# Mutating a nanobody against UPF0235 protein H7Z11_02255

The target was the UPF0235 protein H7Z11_02255 from Leptolyngbyaceae.

Target sequence: MSILSVKVKPNARQQAMLYEDDGSLTVQLKASPVDGKANQELIQLLAEAFDVPKASVRIKTGSASKLKRIEIDR

Starting nanobody, numbered sequentially rather than by an antibody scheme: QVQLQESGGGLVQAGGSLRLSCAASGYKGNFARMGWYRQAPGKEREFVAAISLGGSTNYADSVKGRFTISRDNAKNTVYLQMNSLKPEDTAVYYCAARDVGEDGRLYWGQGTQVTVSS

Predicted structure:
Amino acid sequence: MSILSVKVKPNARQQAMLYEDDGSLTVQLKASPVDGKANQELIQLLAEAFDVPKASVRIKTGSASKLKRIEIDR
Amino acid sequence: QVQLQESGGGLVQAGGSLRLSCAASGYKGNFARMGWYRQAPGKEREFVAAISLGGSTNYADSVKGRFTISRDNAKNTVYLQMNSLKPEDTAVYYCAARDVGEDGRLYWGQGTQVTVSS
């Protein structure tokens, strides 16, 4: 189980991920931040990139924030 | 333009070791998956090893226990440590990298020759 600090950039033209020097992950999402759509895209993208089921990816804090703490079971 | 550049190939005696590297340039993010494929003369390209952004690894049965894949996300570089090499490992080794997302592109390097002599 890993805890990851994630900065989310919604409404991006392209999906992308970048590990920052401090170990946090910046994630670009296409979805807008409304109606939980960005959170759903984030979970899907992390699951794919970390090669885990979607159920293994949970937003622990910051559901309504660009700065999130994400739990990944692996 | 995204480019993958392999290095570290060469000629080595059976039982020896080589370490392949593949550095990506022209790409701002990290790849979701990086890996290695190989192709011997007259054969189809076959999977060797892959590593996800989170560090999960997969290996072909023929290399398990002998090869180790790793990645350095800060350098956008993937490595293949090849130990206990056999003549059967002789091939051109290709780096592959897949973008993040469902539309993610697959990029290939030009390949590096590994030759294992008896």
């Amino acid at each position: 189980m890993s805890i990851l600090s994630v900065k989310v950039k919604p409404n991006a033209r392209q999906q992308a991920m970048l590990y920052e020097d401090d170990g946090s992950l910046t994630v670009q999402l296409k979805a807008s931040p409304v109606d939980g759509k960005a959170n759903q895209e984030l979970i899907q993208l992390l699951a794919e990139a970390f090669d885990v089921p979607k159920a293994s990816v949970r937003i622990k804090t910051g559901s309504a924030s660009k700065l999130k703490r994400i739990e990944i079971d692996r | 333009q995204v480019q993958l550049q392999e290095s570290g190939g060469g000629l080595v005696q059976a039982g020896g070791s080589l370490r392949l590297s593949c550095a990506a340039s022209g790409y701002k993010g990290n790849f979701a998956r990086m890996g290695w494929y190989r192709q011997a003369p007259g054969k189809e390209r076959e999977f060797v090893a892959a590593i996800s952004l989170g560090g999960s690894t997969n290996y072909a049965d023929s290399v398990k226990g002998r090869f180790t894949i790793s990645r350095d996300n800060a350098k956008n570089t993937v490595y293949l440590q090849m130990n206990s090499l056999k003549p059967e490992d002789t091939a051109v080794y290709y780096c592959a990298a897949r973008d993040v997302g469902e539309d993610g592109r697959l990029y290939w390097g030009q390949g590096t020759q590994v030759t294992v002599s008896s």

All structures and outcomes here came from comparing computed predictions, and none was measured.

## 1. S52A+V100F

The S52A+V100F form of the binder was predicted to grip the target more tightly, and it became the template for further mutation. In CDR3, Val100 had rested against the target's Met17 and Leu45, and the larger Phe100 also reached Glu48 and Ala49. Binder position 52, in CDR2, only grazed the target as serine or alanine. Nearby, the binder's Gly54 gained a backbone hydrogen bond with target Ala49. Covering more of the target's helix may have helped, but neither mutation was tested alone.

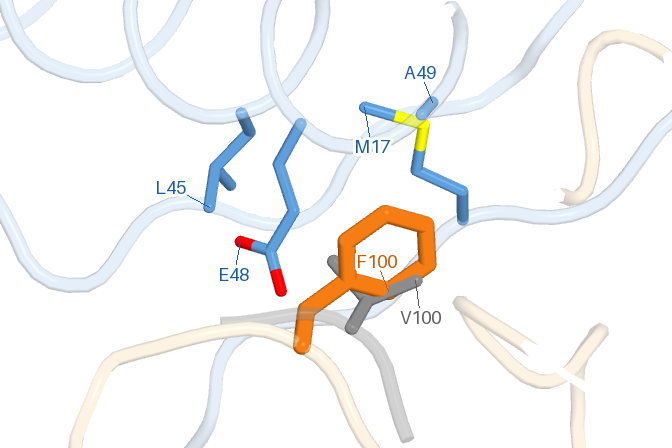
V100F, with the old side chain in gray, the new one in orange, and target Met17, Leu45, Glu48 and Ala49 in blue. Throughout, dashed lines are the polar contacts of just the one model drawn; the text follows the consensus of the predictions, so the two can differ.

## 2. N30Y

Where N30Y was made, predicted affinity fell sharply. Asn30, in CDR1, had hydrogen-bonded to the backbone of target Met17 and Tyr19 while lying against Leu18. The mutant could not be placed reliably on the target, so its contacts were unknown. A small polar side chain plausibly suited this exposed stretch of strand better than a bulky ring.

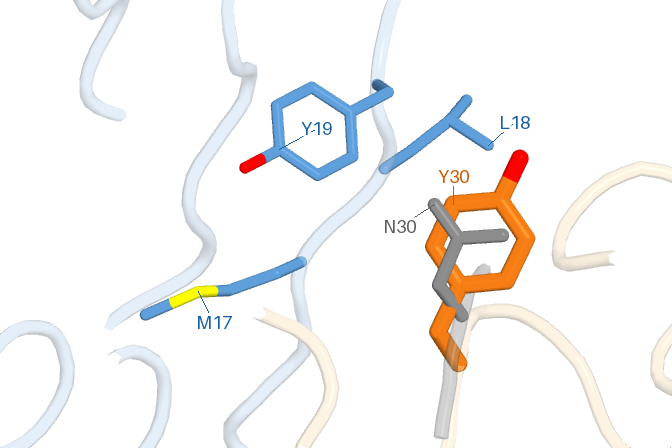
N30Y beside target Met17, Leu18 and Tyr19.

## 3. D99E

The takeaway for D99E was that predicted binding improved, and the mutation joined the template. Glutamate kept the negative charge and lengthened this CDR3 side chain by one carbon. Both residues only brushed the target's Glu48, so the contacts did not explain the gain.

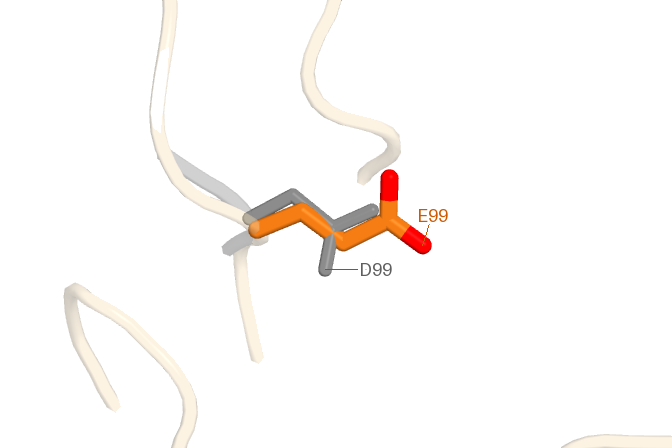
D99E, with no target residue near enough to be drawn.

## 4. R33G

The R33G mutant was predicted to hold the target far less tightly. Arg33, in CDR1, had formed a salt bridge with target Asp51 and a hydrogen bond to the backbone of target Glu48. Glycine made no lasting contact, and a new salt bridge from binder Arg98 to target Glu48 did not compensate. This acidic patch seemed to favor a long, positive side chain at position 33.

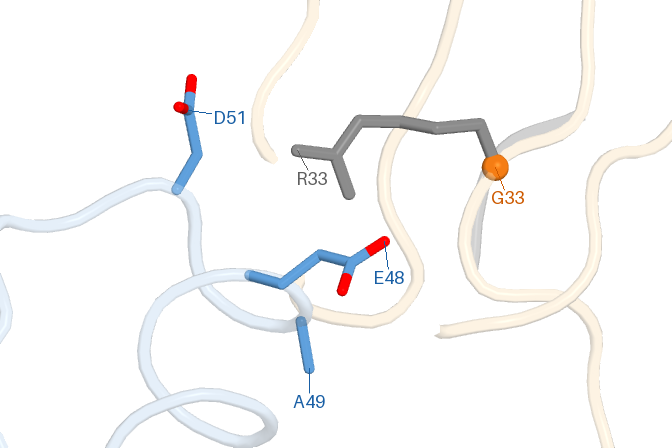
R33G with target Glu48, Ala49 and Asp51.

## 5. N30Y+D103E

With N30Y+D103E, modelled affinity dropped steeply. In CDR3, Glu103 preserved the salt bridge that Asp103 made with the target's Lys30. The binder's Tyr30 kept the backbone pairing with target Met17 and leaned on Leu18 and Tyr19, but lost the hydrogen bond to the Tyr19 backbone. Since N30Y had been damaging alone, it was the likelier cause, suggesting that extra packing could not replace that bond.

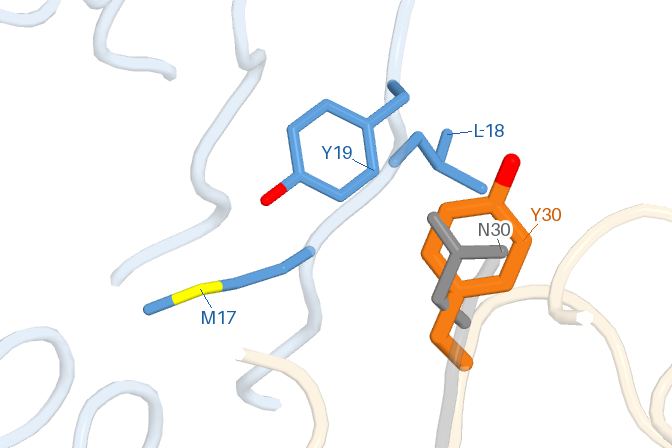
N30Y against target Met17, Leu18 and Tyr19.

## 6. G29Y

For G29Y, computed binding improved, and the mutation was carried forward. Gly29, in CDR1, had only skimmed target Met17 and Leu18. Tyrosine settled against target Ala16 and Gln28 and hydrogen-bonded to the latter, probably putting unused surface to work. The gain came even though binder Arg33 lost its bond to the backbone of target Glu48.

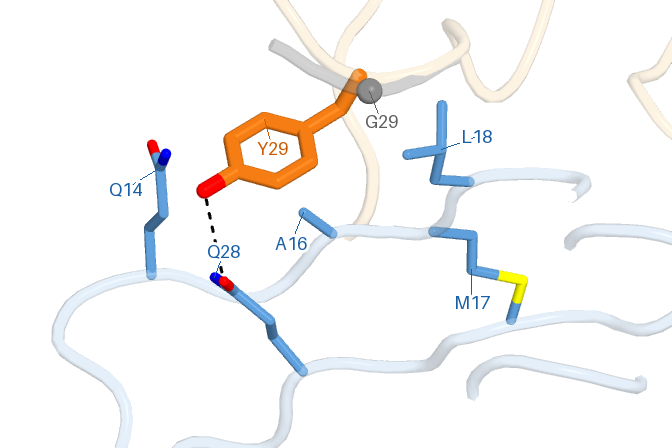
G29Y among target Gln14, Ala16, Met17, Leu18 and Gln28.

## 7. F100N

The F100N form was expected to grip the target less tightly. Phe100 had covered target Met17, Leu45, Glu48 and Ala49, whereas asparagine retained only Met17. The binder's Gly101 also lost its backbone hydrogen bond to target Glu48. A short polar amide was probably a poor match for this largely hydrophobic patch.

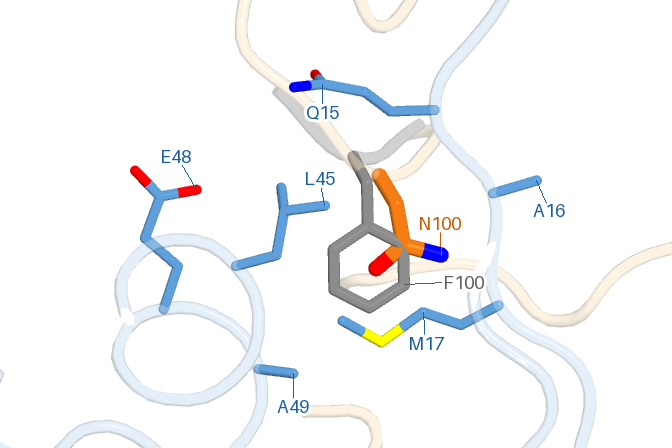
F100N with target residues including Met17, Leu45, Glu48 and Ala49.

## 8. L53Y+E99R

Where L53Y+E99R was introduced, predicted affinity plunged. Leu53, in CDR2, had nestled among target Met17, Tyr19 and Ala49, and tyrosine exchanged the Tyr19 contact for Leu25 and Phe50. Binder Arg99 found a hydrogen bond to target Gln14, while its neighbors Phe100 and Gly101 let go of target Glu48. Either the added bulk or the reversed charge could have disturbed the fit.

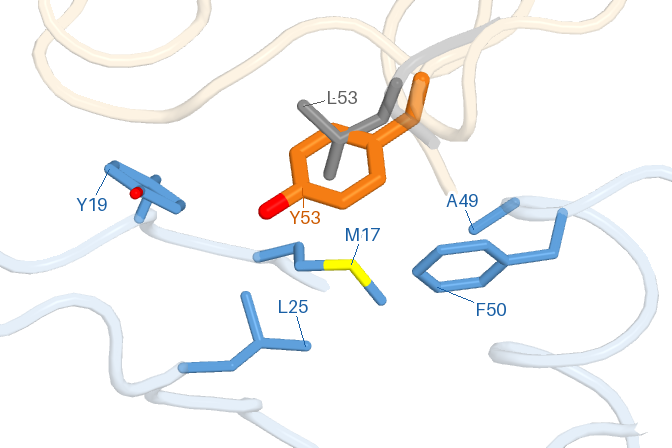
L53Y amid target Met17, Tyr19, Leu25, Ala49 and Phe50.

## 9. N58G+D103T

The takeaway for N58G+D103T was that predicted binding held steady, so the template was unchanged. Binder position 58 gave up a marginal contact with target Asp51, and Thr103 could not maintain the salt bridge to target Lys30. That bridge appeared dispensable, as ion pairs can be when water competes for the charges.

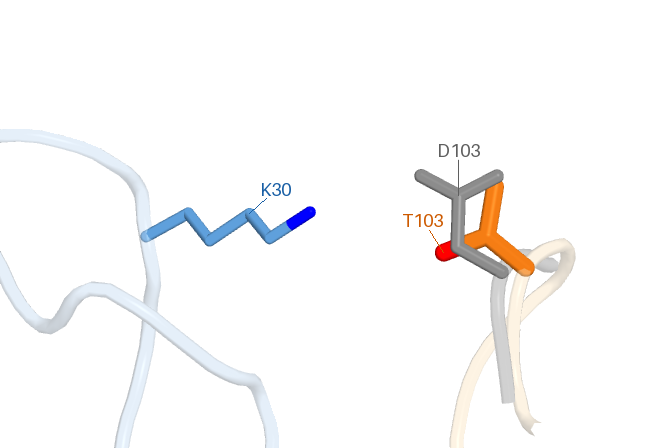
D103T next to target Lys30.

## 10. K28Y

The K28Y form was predicted to grip about as tightly as the template and was not kept. The binder's Lys28 had scarcely reached target Leu18. Tyrosine lay against it, and binder Tyr29 added a contact with target Met17, yet this extra packing brought no clear benefit.

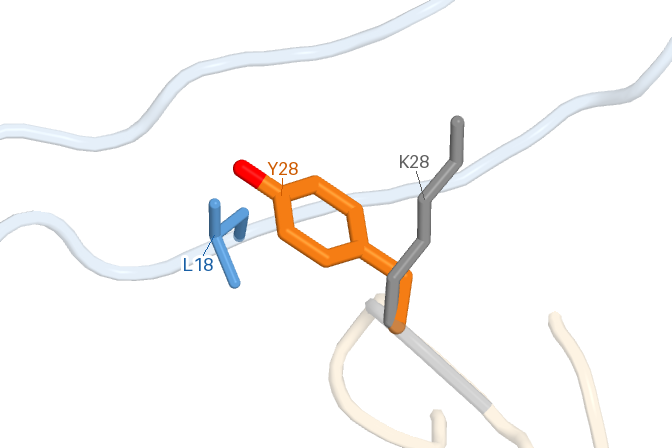
K28Y beside target Leu18.

## 11. S56R+F100V

With S56R+F100V, modelled affinity was preserved, and the template stood. Like serine before it, Arg56 in CDR2 touched and hydrogen-bonded to target Asp51, now at its backbone. Binder Val100 contacted target Ala16, Met17 and Leu45, giving up Glu48 and Ala49. Elsewhere, the binder's Gly54 and Gly101 each lost a hydrogen bond, while its Ala52 and Leu53 gained packing against target Phe50. Valine thus seemed workable here, a caution against crediting phenylalanine alone for the first mutant's gain.

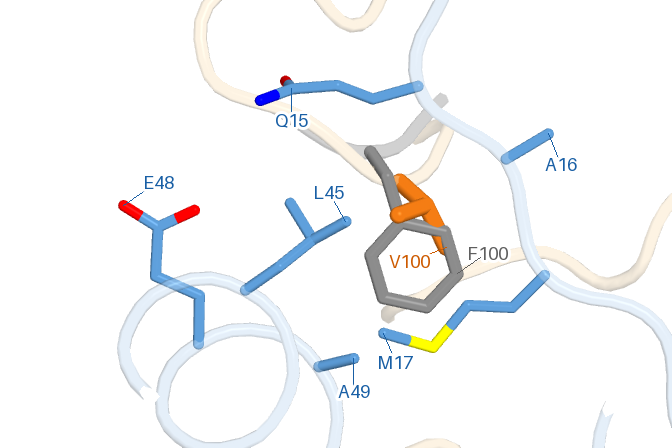
F100V with target residues including Ala16, Met17, Leu45, Glu48 and Ala49.

## 12. Y29W

For Y29W, computed binding stayed level, and tyrosine was retained. Tryptophan spread across target Ala16, Met17, Leu18 and Gln28 but lacked tyrosine's hydrogen bond to Gln28. Broader packing may have offset that loss.

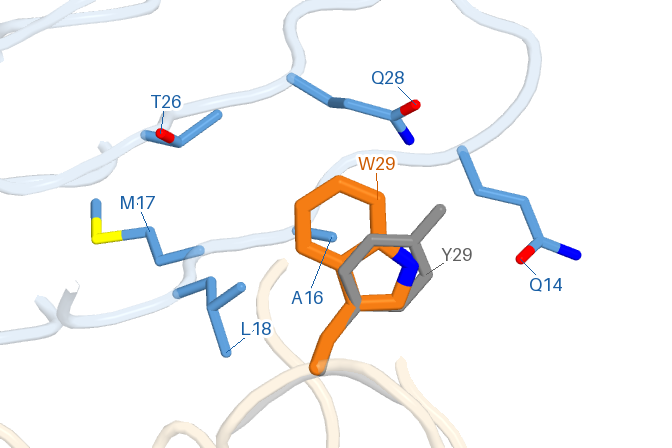
Y29W with target residues including Ala16, Met17, Leu18 and Gln28.

## 13. L53I+D103A

The L53I+D103A mutant was predicted to hold the target less tightly. Ile53 kept target Tyr19 and Ala49 but lost Met17, and Ala103 abandoned the salt bridge to target Lys30. Because the ninth mutant had tolerated losing that bridge, suspicion fell on isoleucine, which branches closer to the backbone than leucine. The two mutations were not separated, however.

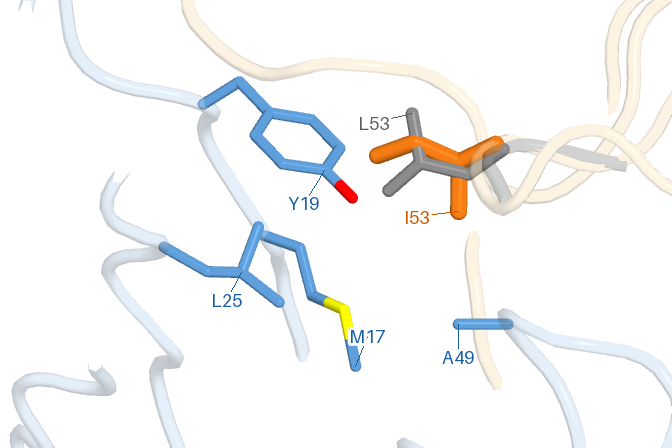
L53I among target Met17, Tyr19, Leu25 and Ala49.

## 14. S56A

Where S56A was made, predicted affinity was maintained, and the template kept serine. Alanine lost the hydrogen bond and packing with target Asp51, only grazing it and Phe50. The serine hydroxyl evidently contributed little.

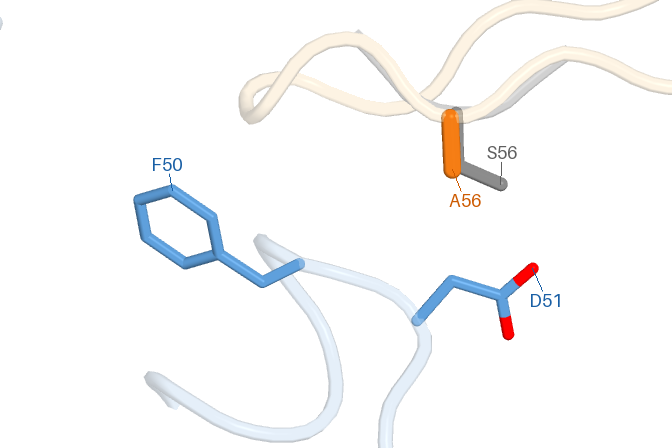
S56A near target Phe50 and Asp51.

## 15. Y29L

The takeaway for Y29L was that modelled binding deteriorated. Leucine still met target Ala16 but lost both the packing and the hydrogen bond with Gln28. Hydrophobic bulk alone appeared insufficient on this partly polar surface.

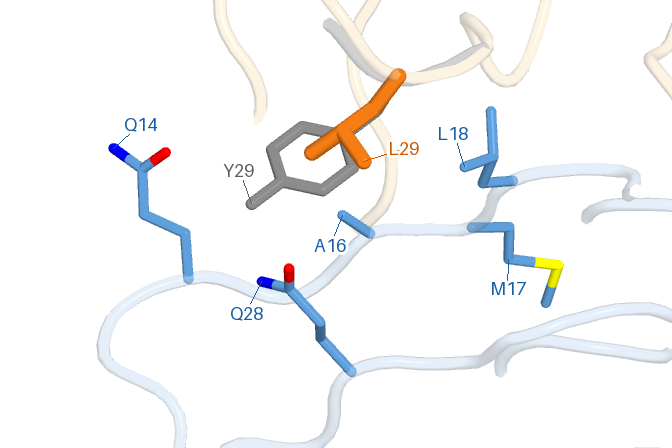
Y29L with target Gln14, Ala16, Met17, Leu18 and Gln28.

## 16. A32T+G54P

The A32T+G54P form was expected to grip far less tightly. The backbone of binder Gly54 had hydrogen-bonded to target Ala49 and Arg74, and proline replaced both bonds with packing against Phe50. Binder Thr32 leaned on target Ala49, while the binder's Ser56 and Gly101 lost hydrogen bonds too. Proline has no backbone NH and restricts loop shape, making it a plausible culprit, though A32T may have contributed.

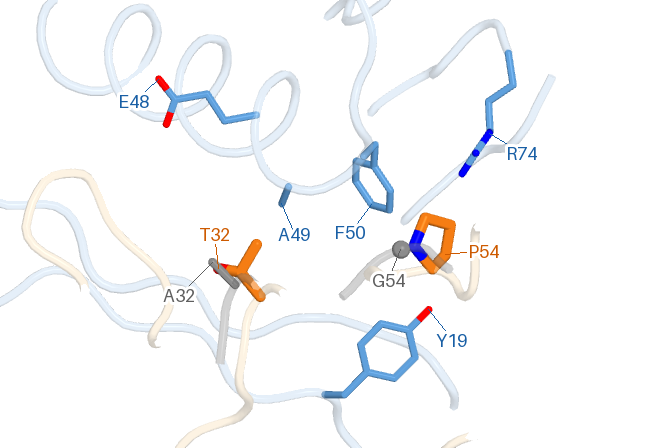
G54P and A32T with target Tyr19, Glu48, Ala49, Phe50 and Arg74.

## 17. F100H+G101N

With F100H+G101N, predicted affinity fell a long way. His100 left the target's helix for Gln15 and Ala16, keeping Met17. Binder position 101 traded its bond to target Glu48 for contacts with Gln14 and Gln15, and binder Asp103 lost its salt bridge. CDR3 seemed to have shifted away from the helix, whether through the more polar ring, the loss of glycine's flexibility, or both.

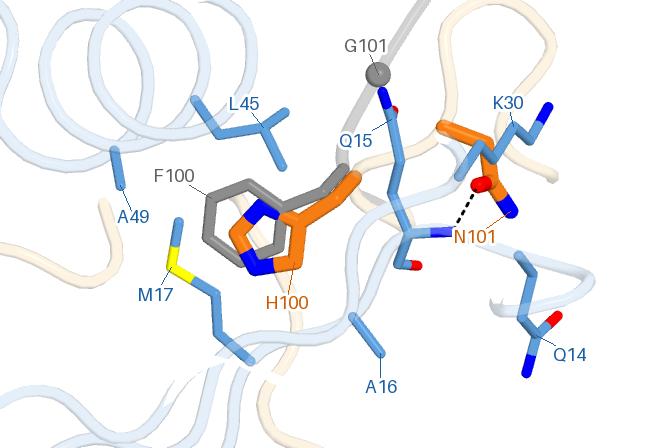
F100H+G101N with target residues including Gln14, Gln15, Ala16, Met17 and Leu45.

## 18. Y29S

For Y29S, computed binding held steady, and the mutation was not adopted. Serine made only glancing contact with target Ala16, Met17 and Leu18, while binder Arg33 regained its bond to the backbone of target Glu48. Contact with target Gln28 therefore looked optional, and the contacts did not fully explain why serine matched tyrosine when leucine and glycine fell short.

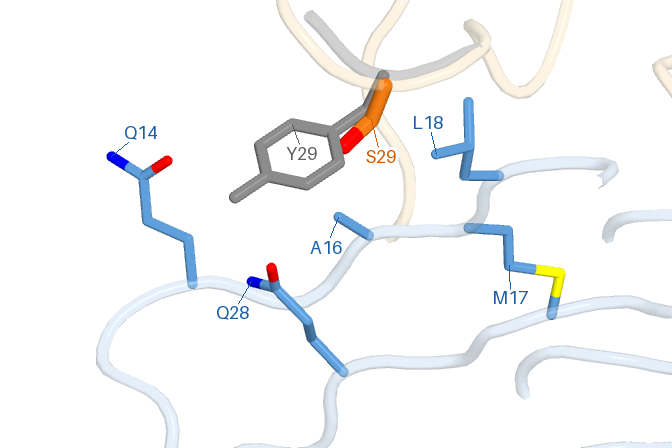
Y29S beside target Gln14, Ala16, Met17, Leu18 and Gln28.

## 19. A32T

The A32T form was predicted to grip the target less tightly. Ala32, in CDR1, had hardly met target Glu48, whereas threonine pressed against it and formed a hydrogen bond. Binder Arg33 also bonded to that residue's backbone again. These added contacts did not explain the decline, though crowding or the cost of burying polar groups might have outweighed them.

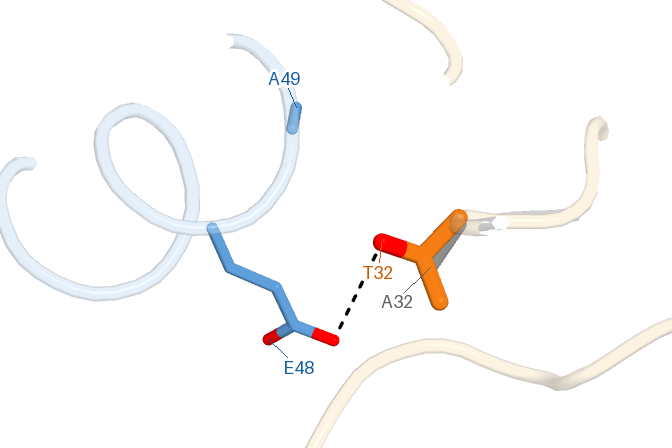
A32T next to target Glu48 and Ala49.

## The final design and what the predictions favored

The best design combined G29Y+S52A+D99E+V100F. It was predicted to bind far better than the starting nanobody, and its interface was modelled with confidence.

Final sequence: QVQLQESGGGLVQAGGSLRLSCAASGYKYNFARMGWYRQAPGKEREFVAAIALGGSTNYADSVKGRFTISRDNAKNTVYLQMNSLKPEDTAVYYCAAREFGEDGRLYWGQGTQVTVSS

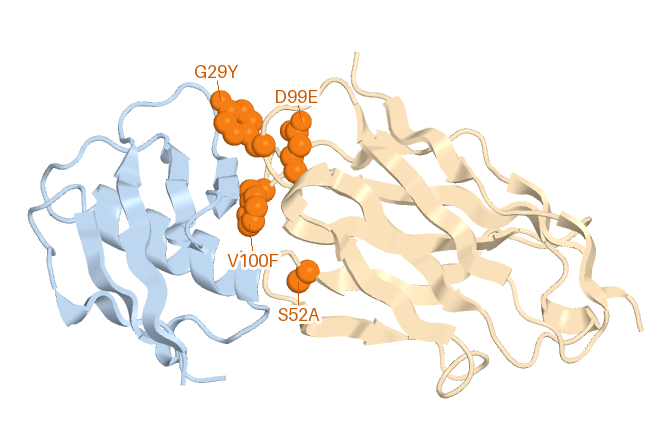
The final complex, with the target in pale blue, the binder in pale orange and side chains that differ from the start as orange spheres.

The predictions favored a binder that spanned the target's Ala16–Tyr19 strand and its helix around Leu45–Ala49. Hydrophobic binder residues bridged the two: leucine at 53, and phenylalanine at 100, where valine also served alongside S56R. Around them, the favored polar anchors were binder Asn30 against the strand's backbone and binder Arg33 against target Asp51. Glycines at binder positions 54 and 101 offered backbone hydrogen bonds, alanine was preferred to threonine at 32, and glutamate outperformed aspartate at 99 for no visible reason.

Binder position 29 did about equally well with tyrosine, tryptophan or serine, while positions 28, 56, 58 and 103 each tolerated a substitution. The predictions argued against glycine or leucine at 29, tyrosine at 30, glycine at 33 and asparagine at 100. On the weaker evidence of paired mutations, they also disfavored tyrosine or isoleucine at 53, proline at 54, arginine at 99, histidine at 100 and asparagine at 101.